# Minibinder design against a Cryptosporangium polyketide cyclase / dehydrase

The target was a Cryptosporangium protein annotated as "polyketide cyclase / dehydrase and lipid transport", possibly a single domain of it.

Target sequence: MPVLCATTLIHAPADVVFDLARDVREHTASLVHTAERVVPPGRVSGLLEEGDLVCFRARHFGLPLALDARVLRVDAPRSFTDEQVRGPFRSLRHDHVFVATGAGTLMTDRIVWESPLGVVGRLADEVAVRRQLLSILTARNTHLKRRAEVRASAP

Starting minibinder: MKKRKKESEEYLKKLKELAKKKNKDDFYIIVSPNENVSDALFEVTKQGEFKSVEDFLKALKKLIEKR

Structure prediction before any mutation:
């Protein structure tokens, strides 16, 4: 199965980073260039908790994208896991892991997915999907790092 | 030295270098080179907090070598 796993150092306490990472409004703020929004019946604001549903709507390359995810587990402030319950993938799971250090928090994201049947038959399409997921993750994590580090440096 | 071990050593080196970049504006994401590193990253969180990135990297290296 395709996998993307990336680690980001954020100079902020783990509890701060953890709460920002599961804050629904911070997610939509990080992807503003994709016109991302969250809609009912999923949670539309606040901190994601175990069992929560979140329903994302966005545009990628001018095409509307819909992805509904459910939070499977929350182990604050160490980790949480969500997975697609409806969307463009056959399956997608996203693990979020946070390790506190003296330099701040090491935030690791692991995304494991199965592409739609038509995409699985073409290796170039798998590379494009991986690149797009990395682009989305990079934008999200750049935003989270900025927000967390600003919050940690406030008097 | 095997290819996967060399990849893992390069990953650990990059992460150590990232830790030296205090409050740099540039976002820097280090992509895990293989599933062994990815699995070890999740296992290391069970050890709790670390005093330094150096201590984290030592623990991570141990888990990678165990696999």
């Amino acid at each position: 199965m395709p996998v993307l796993c990336a680690t980001t150092l954020i100079h902020a306490p783990a509890d701060v980073v953890f709460d920002l990472a599961r804050d629904v409004r911070e997610h939509t703020a990080s992807l503003v260039h994709t016109a991302e929004r969250v809609v009912p019946p999923g949670r539309v604001s606040g901190l994601l908790e175990e069992g929560d549903l979140v329903c994302f709507r966005a545009r990628h390359f001018g095409l509307p994208l819909a992805l509904d995810a459910r939070v499977l587990r929350v182990d604050a402030p160490r980790s949480f896991t969500d997975e697609q319950v409806r969307g463009p993938f056959r399956s997608l799971r996203h693990d979020h892991v946070f390790v506190a250090t003296g330099a701040g928090t090491l935030m690791t994201d692991r995304i494991v997915w199965e592409s739609p049947l038509g995409v699985v038959g073409r290796l170039a399409d798998e590379v494009a999907v991986r690149r797009q997921l990395l682009s989305i993750l990079t934008a999200r994590n750049t935003h989270l790092k900025r927000r967390a580090e600003v919050r940690a440096s406030a008097p | 030295m095997k290819k996967r071990k060399k990849e893992s050593e390069e990953y650990l080196k990059k992460l150590k270098e990232l830790a030296k970049k205090k409050n740099k504006d540039d976002f820097y994401i280090i992509v895990s080179p293989n599933e062994n590193v990815s699995d070890a990253l999740f296992e290391v969180t069970k050890q709790g907090e670390f005093k330094s990135v150096e201590d984290f990297l030592k623990a991570l290296k141990k888990l990678i070598e165990k696999r």

All structures and effects on binding described here were computed, not measured.

## Candidate 1: Y11N/L15F

Y11N/L15F, in the binder's first helix, was disfavored by the calculation. Y11 had hydrogen-bonded to target T7, and L15 had grazed target T7 and L106. Neither replacement held a contact, the pose shifted, and binder I30 lost its backbone bond to T7. New bonds from binder D26 apparently did not compensate. The starting sequence remained the working design.

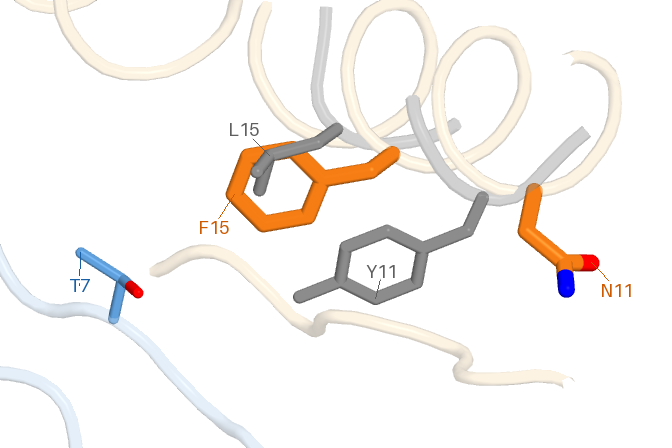
Y11N/L15F near target T7, with the old binder laid onto the new pose; old side chains are gray, new ones orange and target residues blue. In every panel, a dashed line is a polar contact in that particular model; the text goes by what most predictions agree on, which may be fewer bonds.

## Candidate 2: Y11L

With Y11L alone, the modelled interaction got weaker. Leucine has no hydroxyl, and the hydrogen bond to target T7 disappeared while packing rearranged elsewhere. This suggested that position 11 needed both the reach and the polar tip of tyrosine, which was retained.

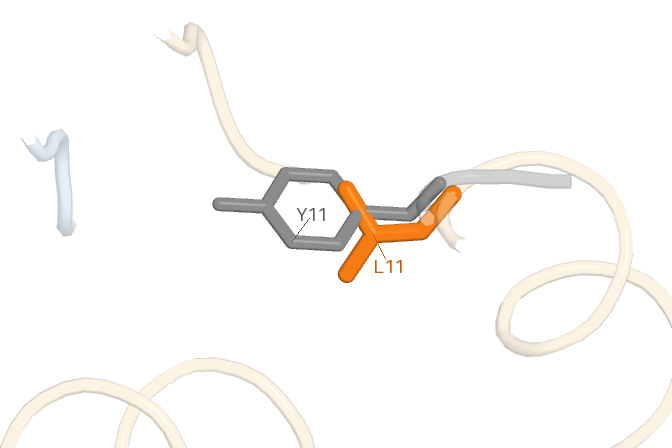
Y11L, with the old binder laid onto the new pose and no target residue near enough to draw.

## Candidate 3: I30L

I30L improved the modelled interface and entered the working design. This loop residue made a backbone hydrogen bond with T7, on a target strand, both before and after. Binder F42 gained packing against target T108, while binder L18 lost it against target L9. Moving the side-chain branch away from the backbone may have eased the fit, though the contacts did not clearly explain the gain.

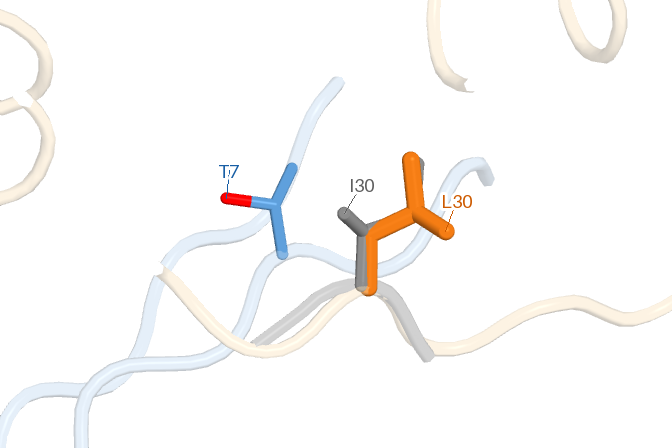
I30L beside target T7.

## Candidate 4: S38A/F42M

The calculation was indifferent to S38A/F42M, in the second helix, so the pair was not kept. Alanine lay against target C5 as serine had. Methionine preserved the phenylalanine's contacts with target V97 and R110 but gave up D95 and T108. A flexible hydrophobic chain seemed able to stand in for the ring.

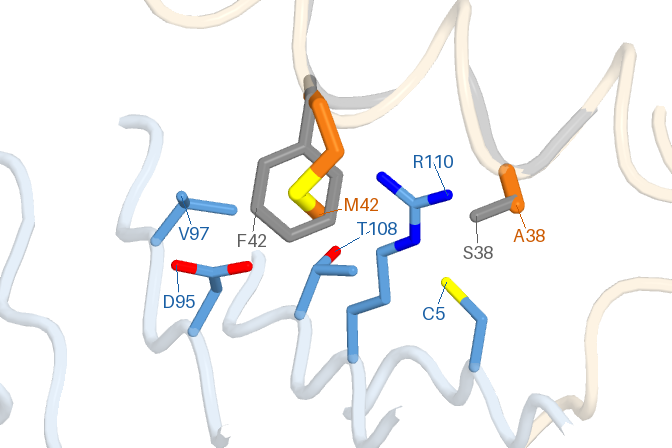
S38A/F42M with target C5, D95, V97, T108 and R110.

## Candidate 5: Y28Q

Y28Q left the modelled interaction about as strong as before and was set aside. The loop tyrosine had only brushed target T7, T8 and L9, and glutamine still brushed T7 and T8. The ring evidently contributed little at this peripheral site.

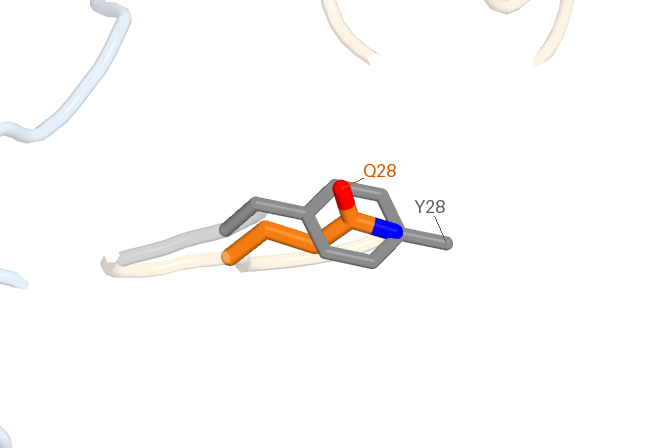
Y28Q, with no target residue near enough to draw.

## Candidate 6: F27P

F27P was computed to be roughly neutral and was not adopted. In the binder's loop, F27 had rested against target T8 and the helix residues N141, T142 and K145, whereas proline made no lasting contact. Neighboring binder Y28 took up a backbone bond to target L9 and a hydrogen bond and packing with T142, which probably offset the loss.

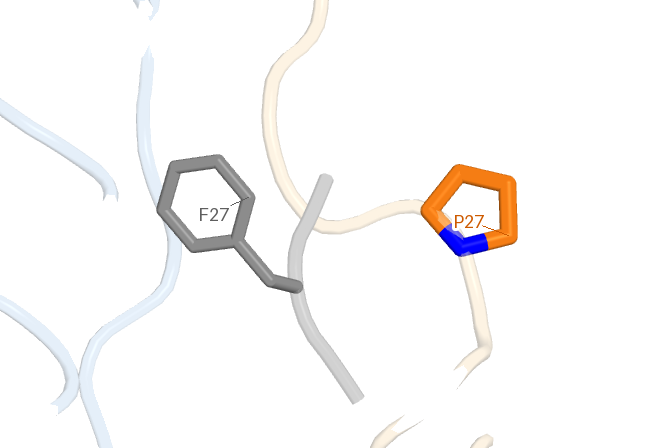
F27P, with the old binder laid onto the new pose and no target residue near enough to draw.

## Candidate 7: F42Y/K51R

The modelled interface deteriorated sharply with F42Y/K51R, and both changes were dropped. Tyrosine still met target D95 and R110 but lost V97 and T108, while arginine kept the lysine's backbone bond to target G102. A hydroxyl poorly suited to a partly nonpolar patch was a plausible cause, although neither change was tested alone.

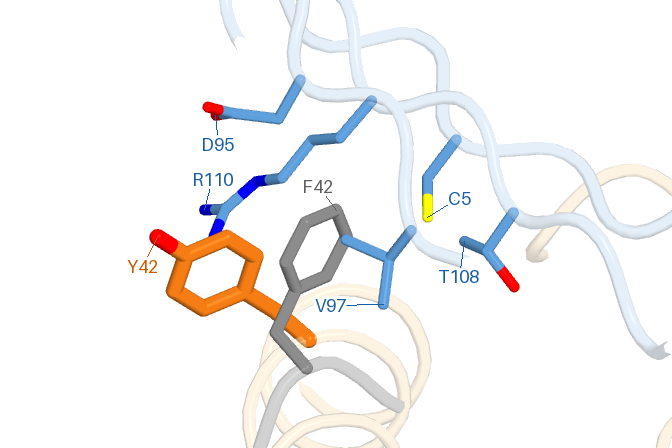
F42Y with target C5, D95, V97, T108 and R110.

## Candidate 8: V31L/T45G

V31L/T45G was computed to be unfavorable and was discarded. In the loop, leucine kept the valine's contact with target L134 and added A6. In the second helix, glycine all but lost the threonine's packing against target V97 and V99, and binder F50 lost a backbone bond to target G102. Glycine may have left a gap or loosened the helix, but the leucine could also have contributed.

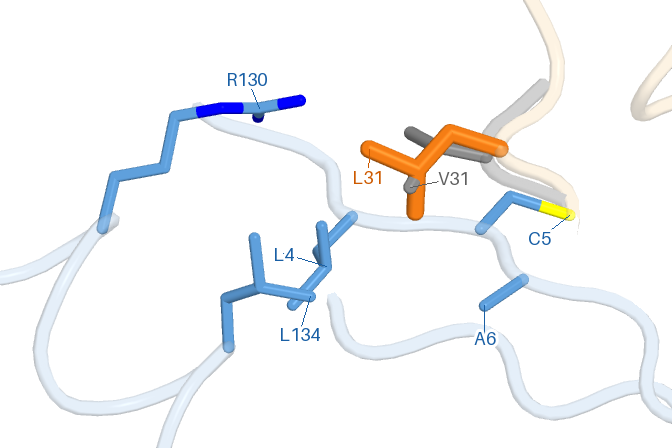
V31L with target L4, C5, A6, R130 and L134.

## Candidate 9: E49M

The calculation disfavored E49M, so glutamate stayed. Both side chains lay against target A100 from the loop after the second helix, and the contacts offered no explanation. A charged residue may simply have suited this edge of the interface better.

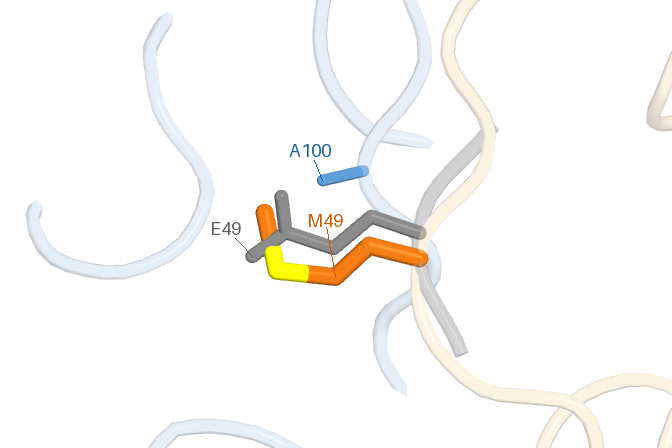
E49M beside target A100.

## Candidate 10: L41K

L41K was strongly disfavored by the calculation and was rejected. From the second helix, L41 had sat against T108 on the target's sheet; with lysine, the binder could not be placed reliably at all. The likely reason was the cost of burying a charge where a hydrophobic side chain had fitted.

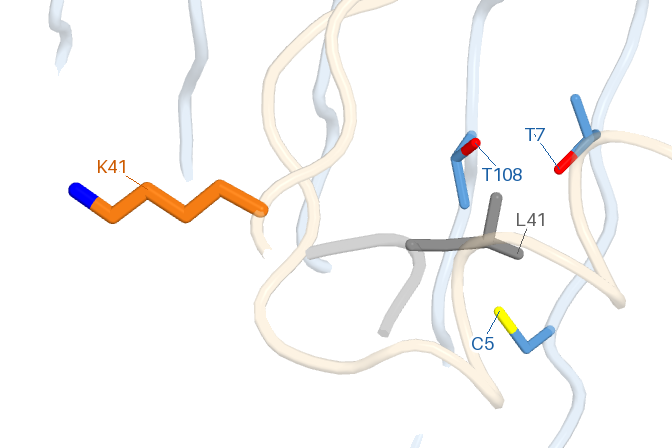
L41K laid onto the earlier design's pose, with target C5, T7 and T108.

## Candidate 11: D26K/F42M

With D26K/F42M the modelled interaction got stronger, and both changes joined I30L in the working design. Loop position 26 only skimmed target K145, whether as aspartate or lysine. Methionine left target D95 but held V97, R110 and, unlike in candidate 4, T108. These contacts did not account for the gain, and the credit could not be assigned to either change.

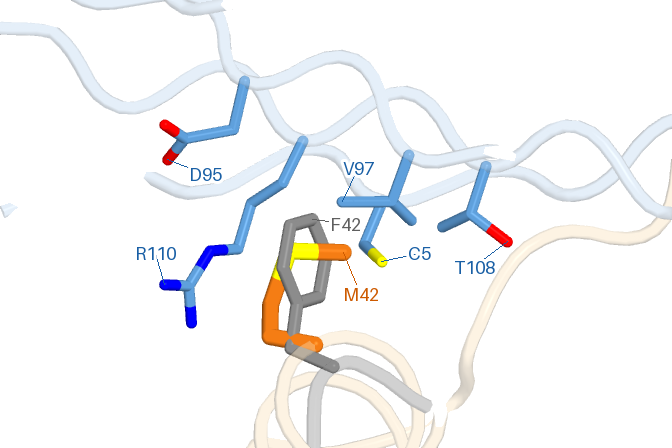
F42M with target C5, D95, V97, T108 and R110.

## Candidate 12: V31A/T45S

V31A/T45S weakened the modelled interaction and was not carried forward. Alanine touched target A6 but no longer reached L134, and nearby binder F27 and S32 lost some contacts as others formed along the loop. Serine kept the threonine's contact with target V97. Lost hydrophobic bulk at position 31 was the more obvious suspect, though it was not isolated.

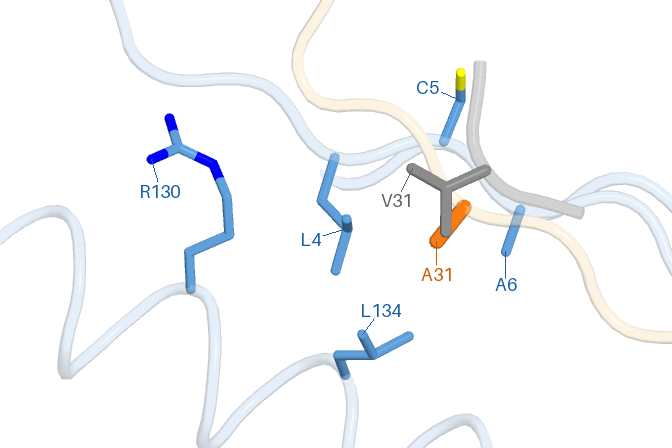
V31A with target L4, C5, A6, R130 and L134.

## Candidate 13: K22L/L30Y

K22L/L30Y was computed to be highly unfavorable, leaving the working design as it was. Loop position 22 stayed clear of the target. Y30 gave up the backbone bond to target T7 and instead lay against target L4, R130 and L134, hydrogen-bonding to R130. Binder S32 also lost its bonds to target C5. The new contacts apparently came at the expense of pairing with the target strand.

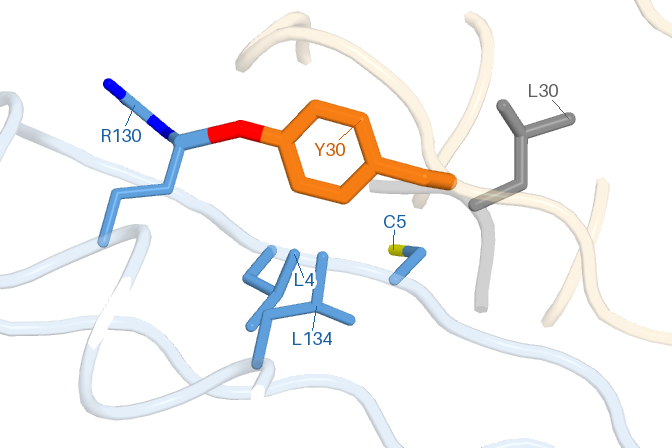
L30Y with target L4, C5, R130 and L134, the old binder laid onto the new pose.

## Candidate 14: Y28H/L30F

The modelled interface deteriorated with Y28H/L30F, and neither change was kept. Histidine was as marginal to target T7, T8 and L9 as tyrosine had been, and F30 retained the backbone bond to T7. Binder S38 even gained a hydrogen bond to target R110, so the contacts left the decline unexplained.

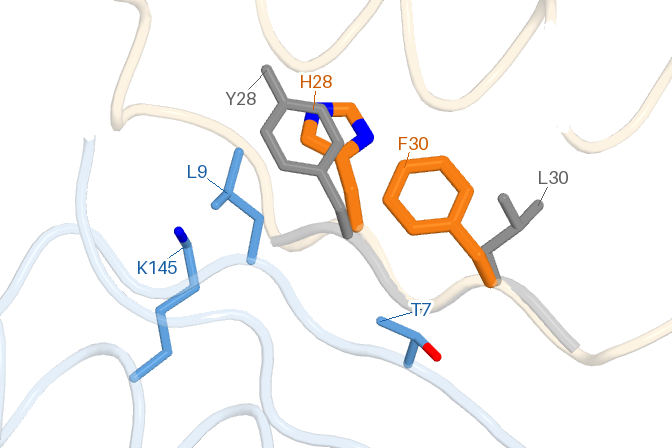
Y28H/L30F with target T7, L9 and K145.

## Candidate 15: L15A/Y28L

L15A/Y28L was neither favored nor disfavored by the calculation, and the working design stood. Alanine lost the leucine's slight touch on target L106, while L28 gained a backbone hydrogen bond to target T8 and packing against T142. Binder F27 formed a backbone bond with target L9 but left T8 and N141, and binder Y11 lost its bond to T7. Gains and losses seemed to cancel.

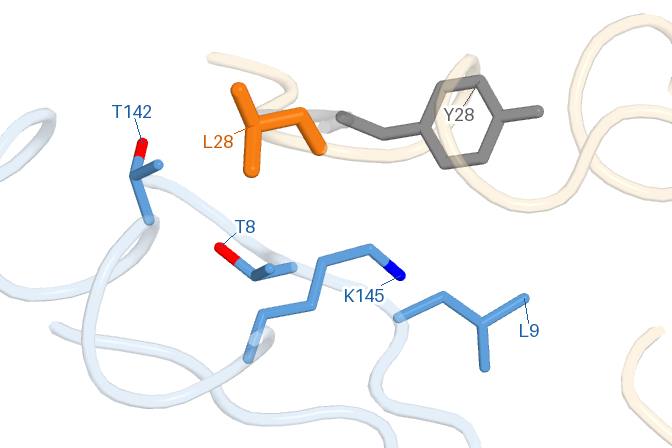
Y28L with target T8, L9, T142 and K145.

## Candidate 16: Y11E/K21E

The modelled interaction got much weaker with Y11E/K21E, which was dropped. E11 did not replace the tyrosine's hydrogen bond to target T7, and E21, in the loop, lost the lysine's faint contact with target H11. Binder S32 also loosened its hold on target C5. The result fitted the earlier replacements of Y11, though the charge reversal at position 21 may have added to it.

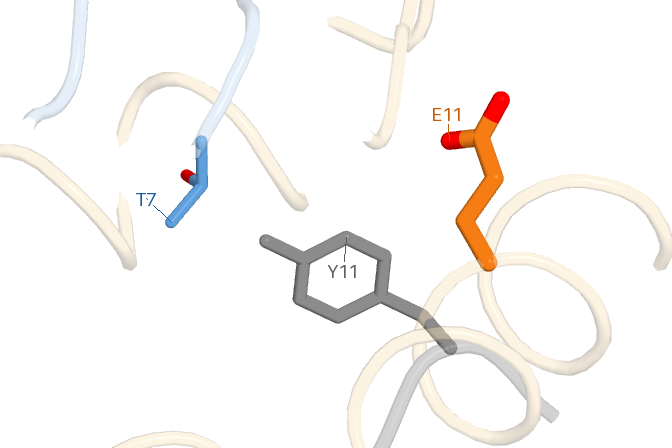
Y11E near target T7.

## Candidate 17: Y28H/L30S

Y28H/L30S was disfavored by the calculation and left out. This time histidine hydrogen-bonded to target T142 and lay against T142 and K145, while serine kept the backbone bond to target T7. No lost bond explained the result. Position 30 may have preferred a medium-sized aliphatic residue, but histidine, shared with candidate 14, could not be ruled out.

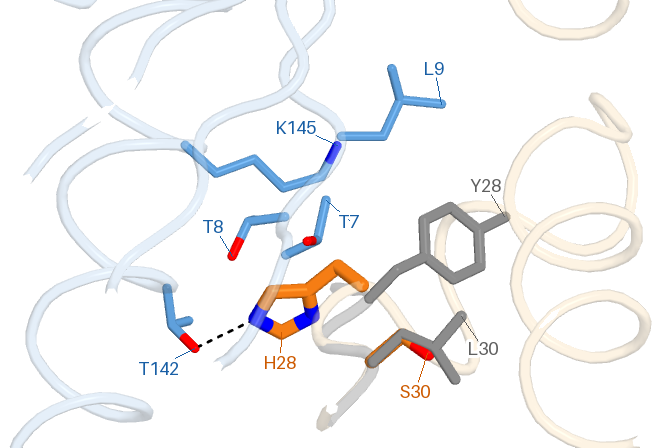
Y28H/L30S with target T7, T8, L9, T142 and K145.

## Candidate 18: K26N/S32A

K26N/S32A made no appreciable difference to the modelled interface and was not retained. Asparagine lost the lysine's glancing contact with target K145. Alanine lacked the serine's hydroxyl bond to the backbone of target C5, but kept the main-chain pairing and packing there. The backbone of position 32 appeared to matter more than its hydroxyl.

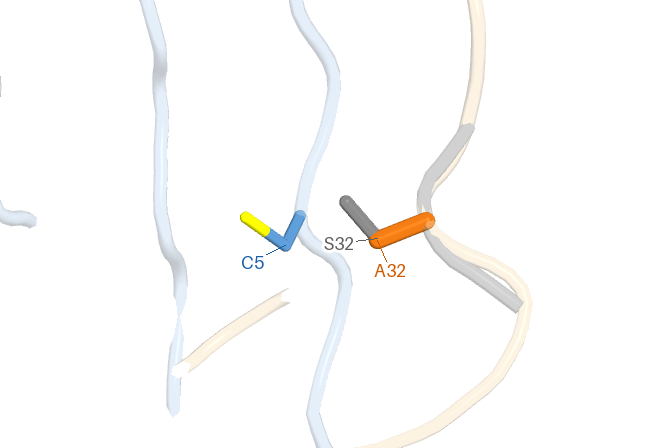
S32A beside target C5.

## Candidate 19: Y28Q/T45S

Y28Q/T45S was favored by the calculation and was added to the working design. Glutamine brushed target T7 and T8 but not L9, serine kept the contact with target V97, and binder L18 regained its packing against L9. That recovery may have helped. Y28Q had been neutral in an earlier background and T45S had been part of an unfavorable pair, so neither could be credited alone.

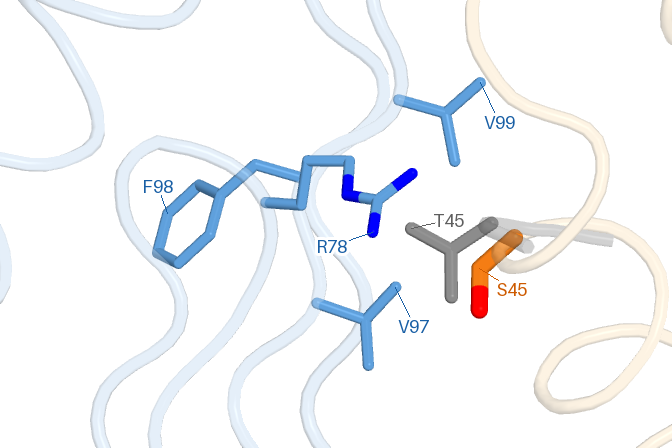
T45S with target R78, V97, F98 and V99.

## Final design

The best design carried D26K/Y28Q/I30L/F42M/T45S. It was computed to be far more favorable than the start, and its interface was predicted with confidence.

Final sequence: MKKRKKESEEYLKKLKELAKKKNKDKFQILVSPNENVSDALMEVSKQGEFKSVEDFLKALKKLIEKR

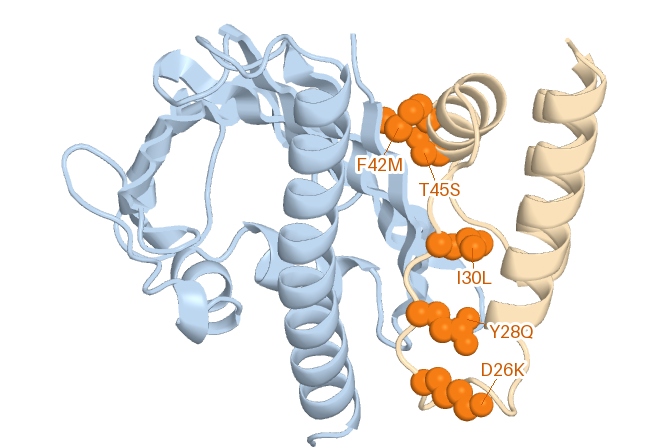
The final complex, with the target pale blue, the binder pale orange and side chains that differ from the start as orange spheres.

## What the predictions favored

The predictions favored backbone pairing along the target's first strand, with binder positions 30 and 32 bonded to target T7 and C5. Leucine was the best residue tried at 30, and tyrosine was preferred at 11 for its hydrogen bond to T7. Valine at 31 reached target L134, and both pairs that replaced it fared worse.

On the target's sheet, the preferred binder residues were leucine at 41 against T108, methionine or phenylalanine at 42 against V97 and R110, and serine or threonine at 45 against V97. Binder D39 formed a salt bridge with target R110, F50 and F56 covered V99, and the backbone at 50 and 51 bonded to A100 and G102, although D39, F50 and F56 were never varied. Binder positions 26 to 28 were comparatively tolerant.

The calculations argued against lysine at binder position 41, replacing Y11, and methionine at 49. Evidence from paired changes also cautioned against tyrosine at 42, glycine at 45, histidine at 28, and aromatic residues or serine at 30. Added contacts alone did not ensure a stronger predicted interaction, particularly when the strand pairing was lost.